A protein-tyrosine-phosphatase from Deinococcaceae posed a mixed chemical problem: a polar pocket suited to phosphate, bordered by loops bearing both aromatic and acidic side chains. A binder had to cover nonpolar surface there without leaving buried polar groups unpaired.

Target sequence: MKVLTVCLGNICRSPLAEVLVRKAFQDAGIEATVDSAGTGDWHLGELPDPRARKVAADHGIALTHPARQLSAQDFSDFDHILVMDEQNLRTVKKLQPTTSKARVKMIRDFDPLGKGAVPDPYYGTDEDFQVVWTMLERAANGFAASVAEQQTVQL

Starting minibinder, 93 residues: QLDLERVANGGNENKAPSPEQARKLVGILAALVARFPDNPKIREMYELEAKHFGYEPSDEAELAAEGRAYVEENLAKYTDEEIIEALKKALPH

The predicted pose of the binder on its target:
């Protein structure tokens, strides 16, 4: 199982989604490779935002890689691409080759409290980053549960 | 019709601004700080983008002078709240 989380900048939302999806799969006993990327080039090479790093560190998790841009190779390398908002979704679907079988969905399609976007916290406070963390934790756990159920049915 | 996205990236949110576009954007933000001096969100947005694009605090007055015409010609009829919401859409991260 290979999962890519995607937002615009790859400094706030998708790095948090990456580690929360990885944790959710670990907790469910599912082997997975999880990574993140950005649709845009605004922050290439930057570490994750200090506020994102802080909220992850408060939960004992390090955010480990600099921002990178989504590439055509990612559509071959990943089984699932989880985007943060509608703009990300439109961009990723336009870039997806017709030969790609990667499944592209908004990550909050798996949020038990309701579908929607993960808001961009960049112009927010530490509290906005905590809201994003909690939202992504629900969605990541919901995604892992859906994968586990699908694997059981196919057995 | 507020279209700050065209200023920031030519209508493509995934493309970082050129140096010329970045200077125009930061100039507009500096001029907005001057127009709404008591709005802390506008100052925060200016400071974040100015820092990101490598401008120093000492550049603020010159940048504001460069952005003043755009603000007066294109943004005069909008409230600070309307401008903030348009800026958030034009400057996604």

All structures and outcomes here were computed, and none was measured. Each trial edited the parent, meaning the best binder so far, and was compared with it. Residues belong to the binder unless marked as the target's.

## Trial 1: N9H

Loop residue N9 only grazed target W42. With histidine there, predicted affinity rose, and the edit was kept. H9 packed against the tryptophan, probably because its ring offered a broader surface than the amide.

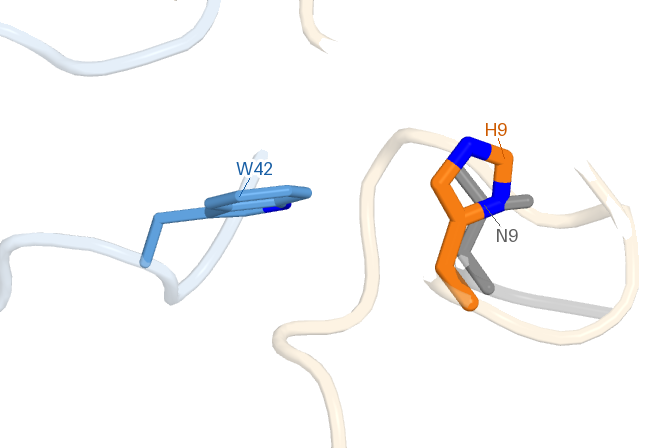
N9H beside target W42, with the old side chain gray, the new one orange and target residues blue. Only one of the repeated predictions is pictured each time, with dashes for its possible hydrogen bonds; the text counts only contacts that most of the models share.

## Trial 2: K15E/E44I/H52Y/P92L

K15 lightly touched target D41 and W42, as E44 did target Y123 and G124. H52 hydrogen-bonded to target E46 and the W42 backbone, while P92 rested on target L8. The combination was computed to be unfavorable. I44 packed against target Y123, but Y52 lost the bond to target E46, L92 moved to target D120, and H9 left target W42. No single edit could be blamed.

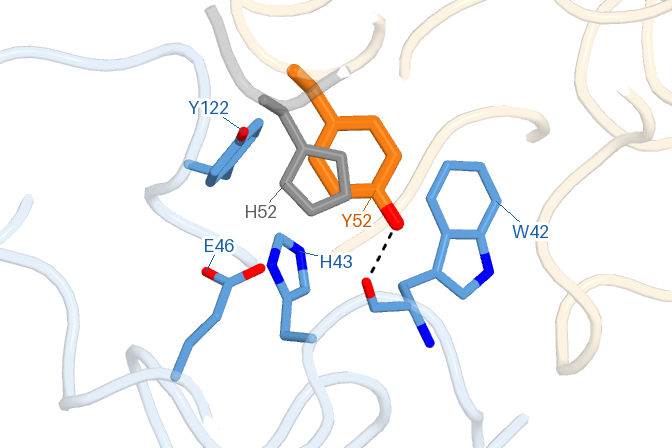
H52Y with target W42, H43, E46 and Y122.

## Trial 3: H93R

The C-terminal H93 lay against target W42, Y122 and Y123, hydrogen-bonding to target H43 and, through its backbone, to target G9 and D120. Predicted affinity fell sharply. The binder could not be placed reliably, perhaps because arginine was too long for this enclosure.

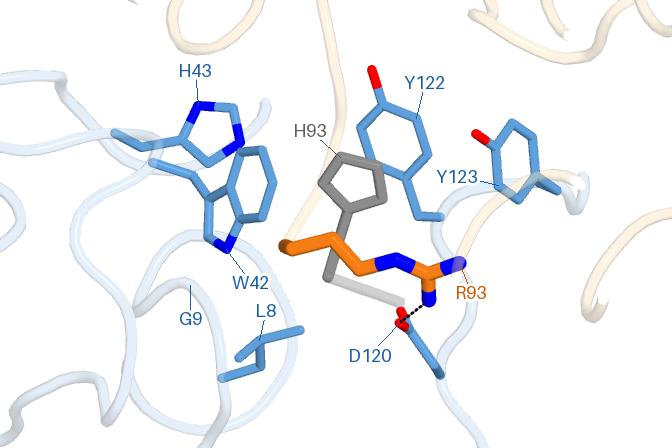
H93R with target W42, H43, Y122 and Y123.

## Trial 4: N14D

Loop residue N14 hydrogen-bonded to target T39 and T91 and paired backbones with target D41. Aspartate lowered predicted affinity. D14 lost the bond to target T91, and L91 left target W42. Exchanging a hydrogen-bond donor for a negative charge near target D41 was the likely cost.

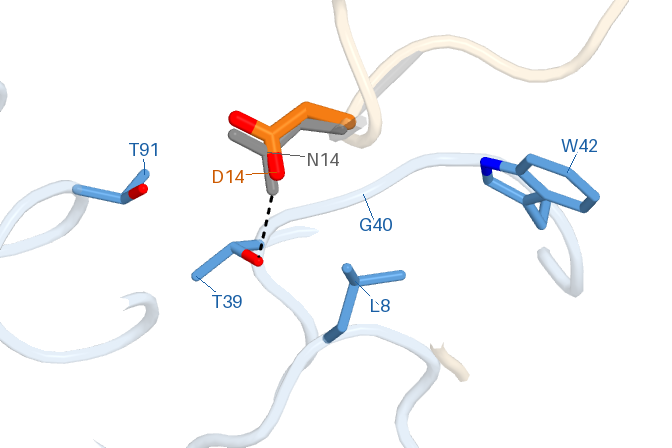
N14D with target T39, G40 and T91.

## Trial 5: E49K

E49, on helix 3, hydrogen-bonded to target Y123. The charge reversal was computed to be unfavorable. K49 merely brushed target W42 and Y123, and H93 lost its packing against target W42. Lysine apparently gave up the bond without supplying useful packing in return.

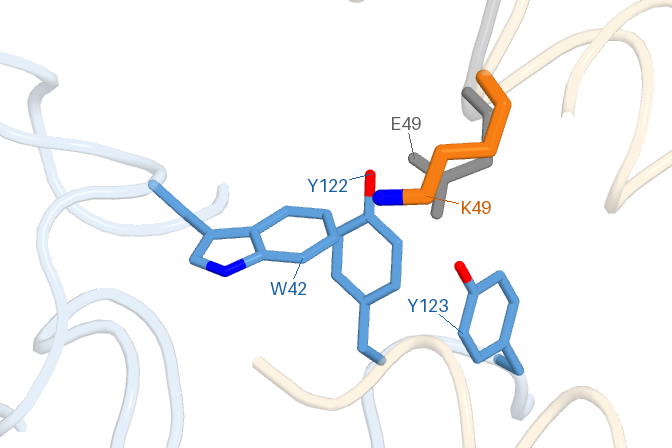
E49K with target W42, Y122 and Y123.

## Trial 6: N14L/K15W

N14 bonded to target T39, D41 and T91, whereas K15 scarcely reached target D41 and W42. A large fall in predicted affinity followed. The binder shifted, setting L14 against target L95 and W15 against target W42 and Q87. These contacts seemingly could not replace the asparagine's bonds, although the edits were not separated.

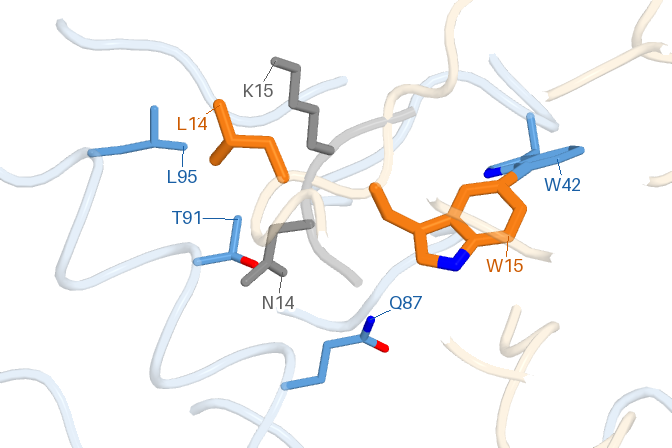
N14L/K15W with target W42, Q87, T91 and L95, the old binder overlaid on the new pose.

## Trial 7: H93L

H93 combined aromatic packing with a hydrogen bond to target H43. Leucine was computed to be strongly unfavorable. No dependable complex emerged, suggesting that nonpolar bulk could not stand in for a flat, polar ring.

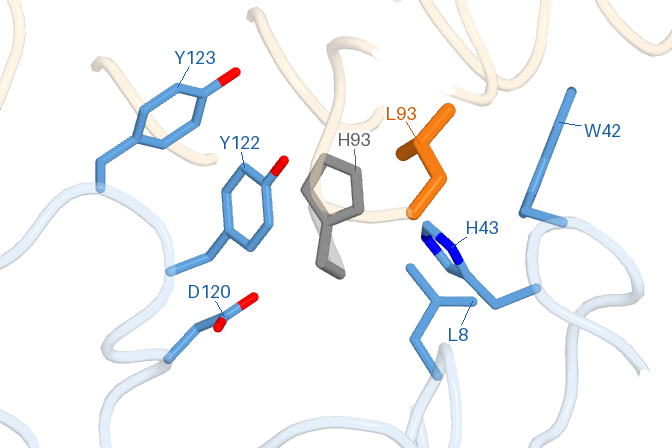
H93L with target W42, H43, Y122 and Y123.

## Trial 8: N14F

The N14 amide linked target T39 and T91. With phenylalanine, predicted affinity fell steeply. F14 packed against both threonines and target L8 and kept its backbone bond, but F53 lost its packing against target W42. Covering the threonine hydroxyls without bonding to them was probably costly.

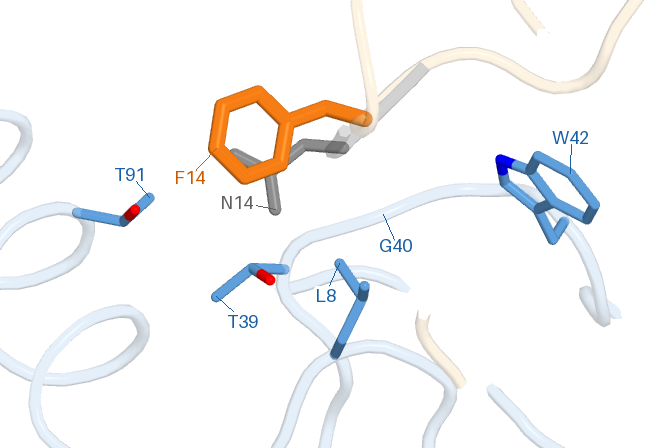
N14F with target L8, T39 and T91.

## Trial 9: E44R

E44, on helix 3, made only glancing contact with target Y123 and G124. Arginine was computed to be favorable and joined H9 in the parent. R44 and E49 now packed against target Y123, although K41 lost its bond to that residue's backbone. The longer side chain presumably reached the ring better.

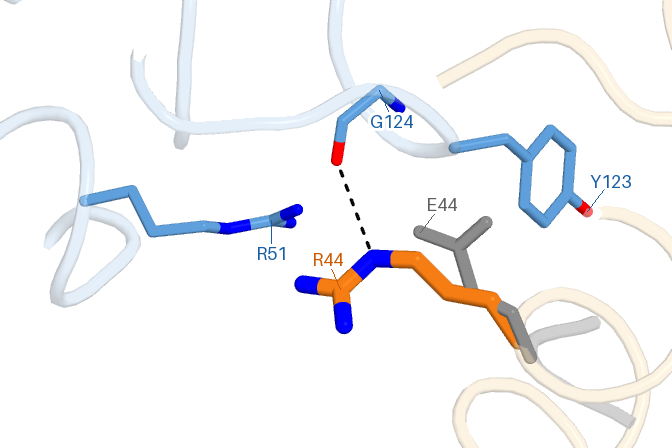
E44R with target R51, Y123 and G124.

## Trial 10: N14D

In the new parent, N14 still bonded to target T39 and T91. Predicted affinity fell, as before. D14 again lost the bond to target T91, and this time its packing against target T39, supporting a preference for the neutral amide.

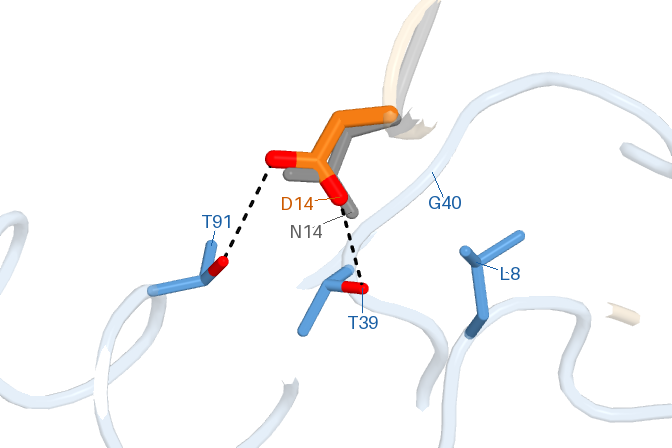
N14D with target L8, T39, G40 and T91.

## Trial 11: E13F

Loop residue E13 leaned on target L8, and its backbone bonded to target W42. Predicted affinity was essentially unchanged, so the parent stayed. F13 kept the bond and packed against target Q87 instead, while the K15 backbone also bonded to target W42. Gains and losses apparently balanced.

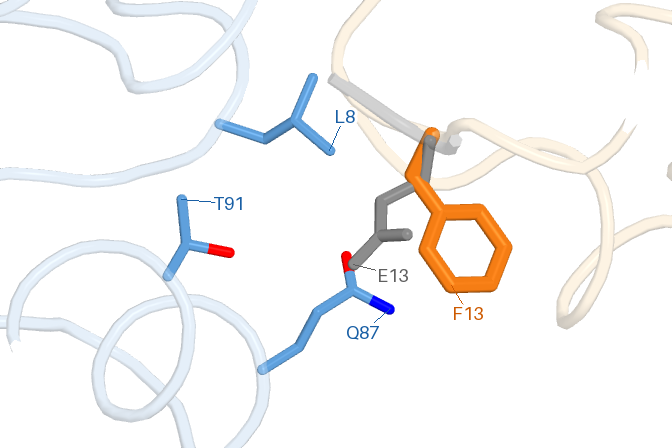
E13F with target L8, Q87 and T91.

## Trial 12: H93Q

H93 sat among target W42, Y122 and Y123, now bonding to target Y123 as well as H43. Glutamine reduced predicted affinity, though less drastically than arginine or leucine had. Q93 retained the bond to target H43 and packing against target Y122, but lost target W42 and Y123. Its amide seemed to mimic part of histidine's polarity without replacing the ring.

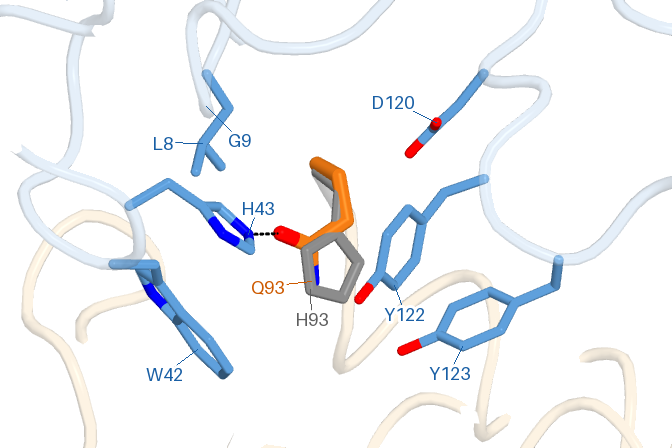
H93Q with target W42, H43, Y122 and Y123.

## Trial 13: N14P/A16S/R44Y/L91Q

N14 and A16 both made backbone bonds to target D41, while R44 and L91 lay against target Y123. Together the edits were computed to be highly unfavorable. No reliable arrangement was found, so contacts could not explain the result. Proline's lack of a backbone NH was one possible contributor.

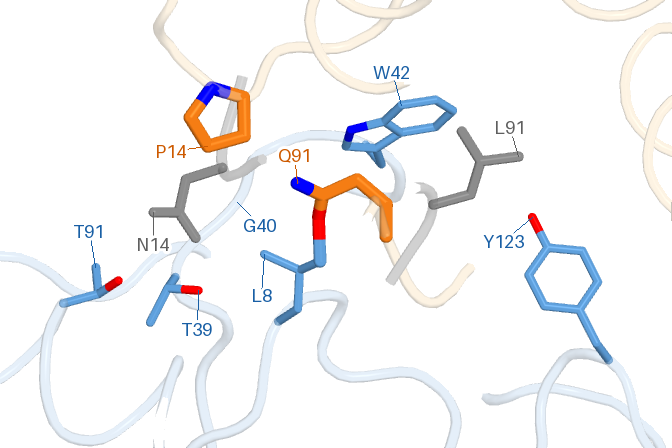
N14P/L91Q with target T39, W42, T91 and Y123.

## Trial 14: F53Y

F53, on helix 3, packed against target W42. Predicted affinity fell when the hydroxyl was added. Y53 hardly touched the tryptophan, perhaps because the ring moved to accommodate its polar tip.

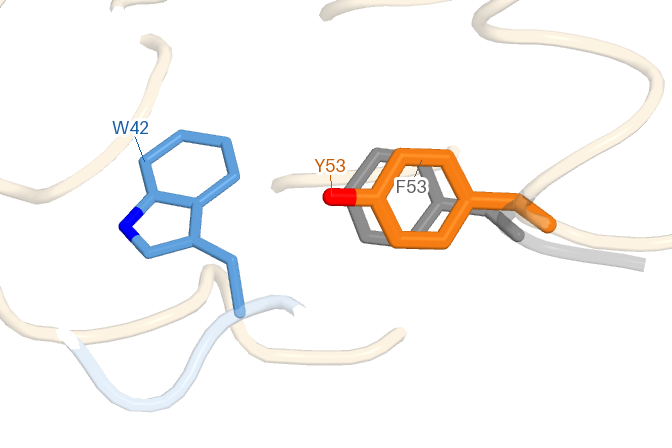
F53Y beside target W42.

## Trial 15: L4F/E13P

L4, on helix 1, had no persistent target contact; E13 touched target L8 and bonded to target W42. Predicted affinity rose, and both edits entered the parent. F4 made no lasting contact, while P13 kept the bond and met target Q87, and K15 gained a backbone bond to target W42. E13F had produced the same contacts without benefit, so they did not explain the gain. Proline may have stiffened the loop, or F4 may have helped indirectly.

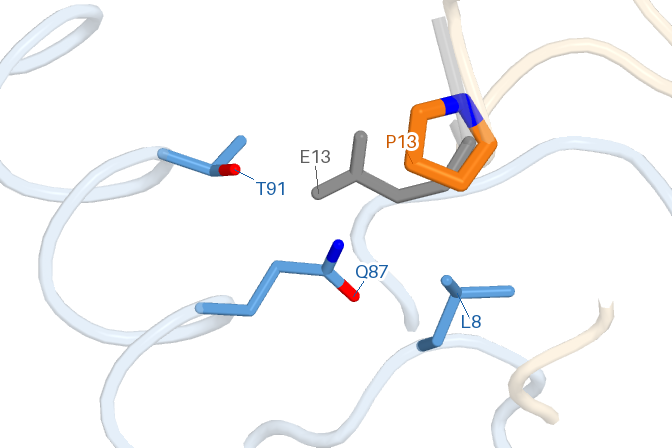
E13P with target L8, Q87 and T91.

## Trial 16: N14Y/A16Y/P17Y/H93F

N14 and A16 bonded to target D41, P17 rested on target W42, and H93 bonded to target H43 and Y123. Predicted affinity fell greatly, and no trustworthy complex was modelled. Crowding of the loop and loss of histidine's polar atoms were both plausible causes.

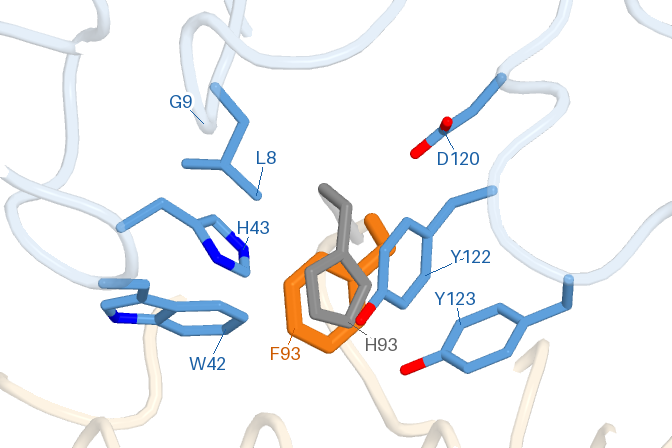
H93F with target W42, H43, Y122 and Y123.

## Trial 17: E47D/E49L/E62A/L91I

E47 and E62 lacked steady target contacts. E49 and L91 packed against target Y123, to which E49 also hydrogen-bonded. The set was computed to be favorable and was kept. L49 retained the packing without the bond, while I91 met target W42 and made a backbone bond to target Y123. H52 gained packing against target W42, as did K88 against target Y123; D47 and A62 stayed off the interface. Better coverage of the two rings probably helped, but no edit was isolated.

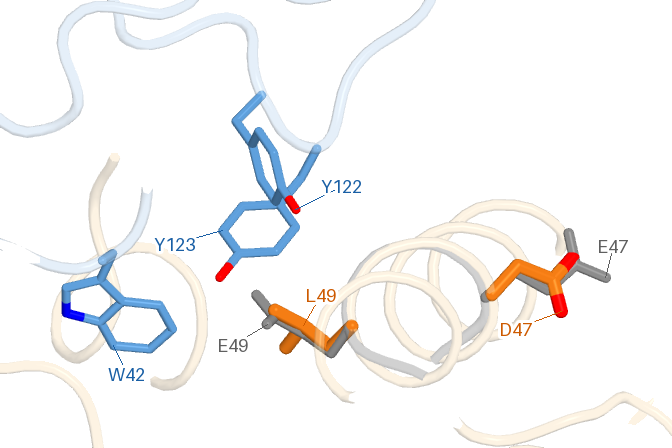
E49L/E47D with target W42, Y122 and Y123.

## What the predictions favored

The best design carried L4F/N9H/E13P/E44R/E47D/E49L/E62A/L91I. Its interface was modelled with confidence, and its predicted affinity was far above that of the start.

Final sequence: QLDFERVAHGGNPNKAPSPEQARKLVGILAALVARFPDNPKIRRMYDLLAKHFGYEPSDEAALAAEGRAYVEENLAKYTDEEIIEALKKAIPH

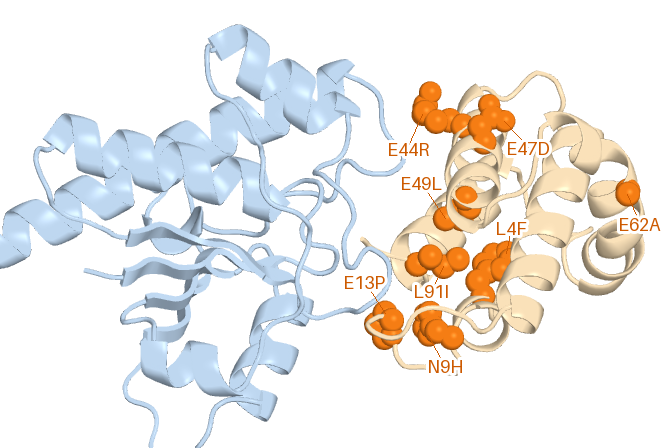
The final complex, with the target pale blue, the binder pale orange and side chains changed from the start as orange spheres.

The predictions favored two polar anchors: histidine at 93, hydrogen-bonding among the target's aromatic rings, and asparagine at 14, beside target T39 and T91. Backbone bonds from positions 13 to 16 held the loop against target D41 and W42.

Around these anchors, they favored covering the target's rings. Target W42 suited phenylalanine at 53 and, when introduced, histidine at 9, although that contact was not evident in the final interface. Target Y123 suited arginine at 44, which finally bonded to the backbones of target Y123 and G124, alongside the nonpolar M45 and L48. P13, L49 and I91 were supported only in combination with other edits.

The changes to avoid were acidic or bulky nonpolar residues at 14, lysine at 49, tyrosine at 53, and every replacement tried for H93.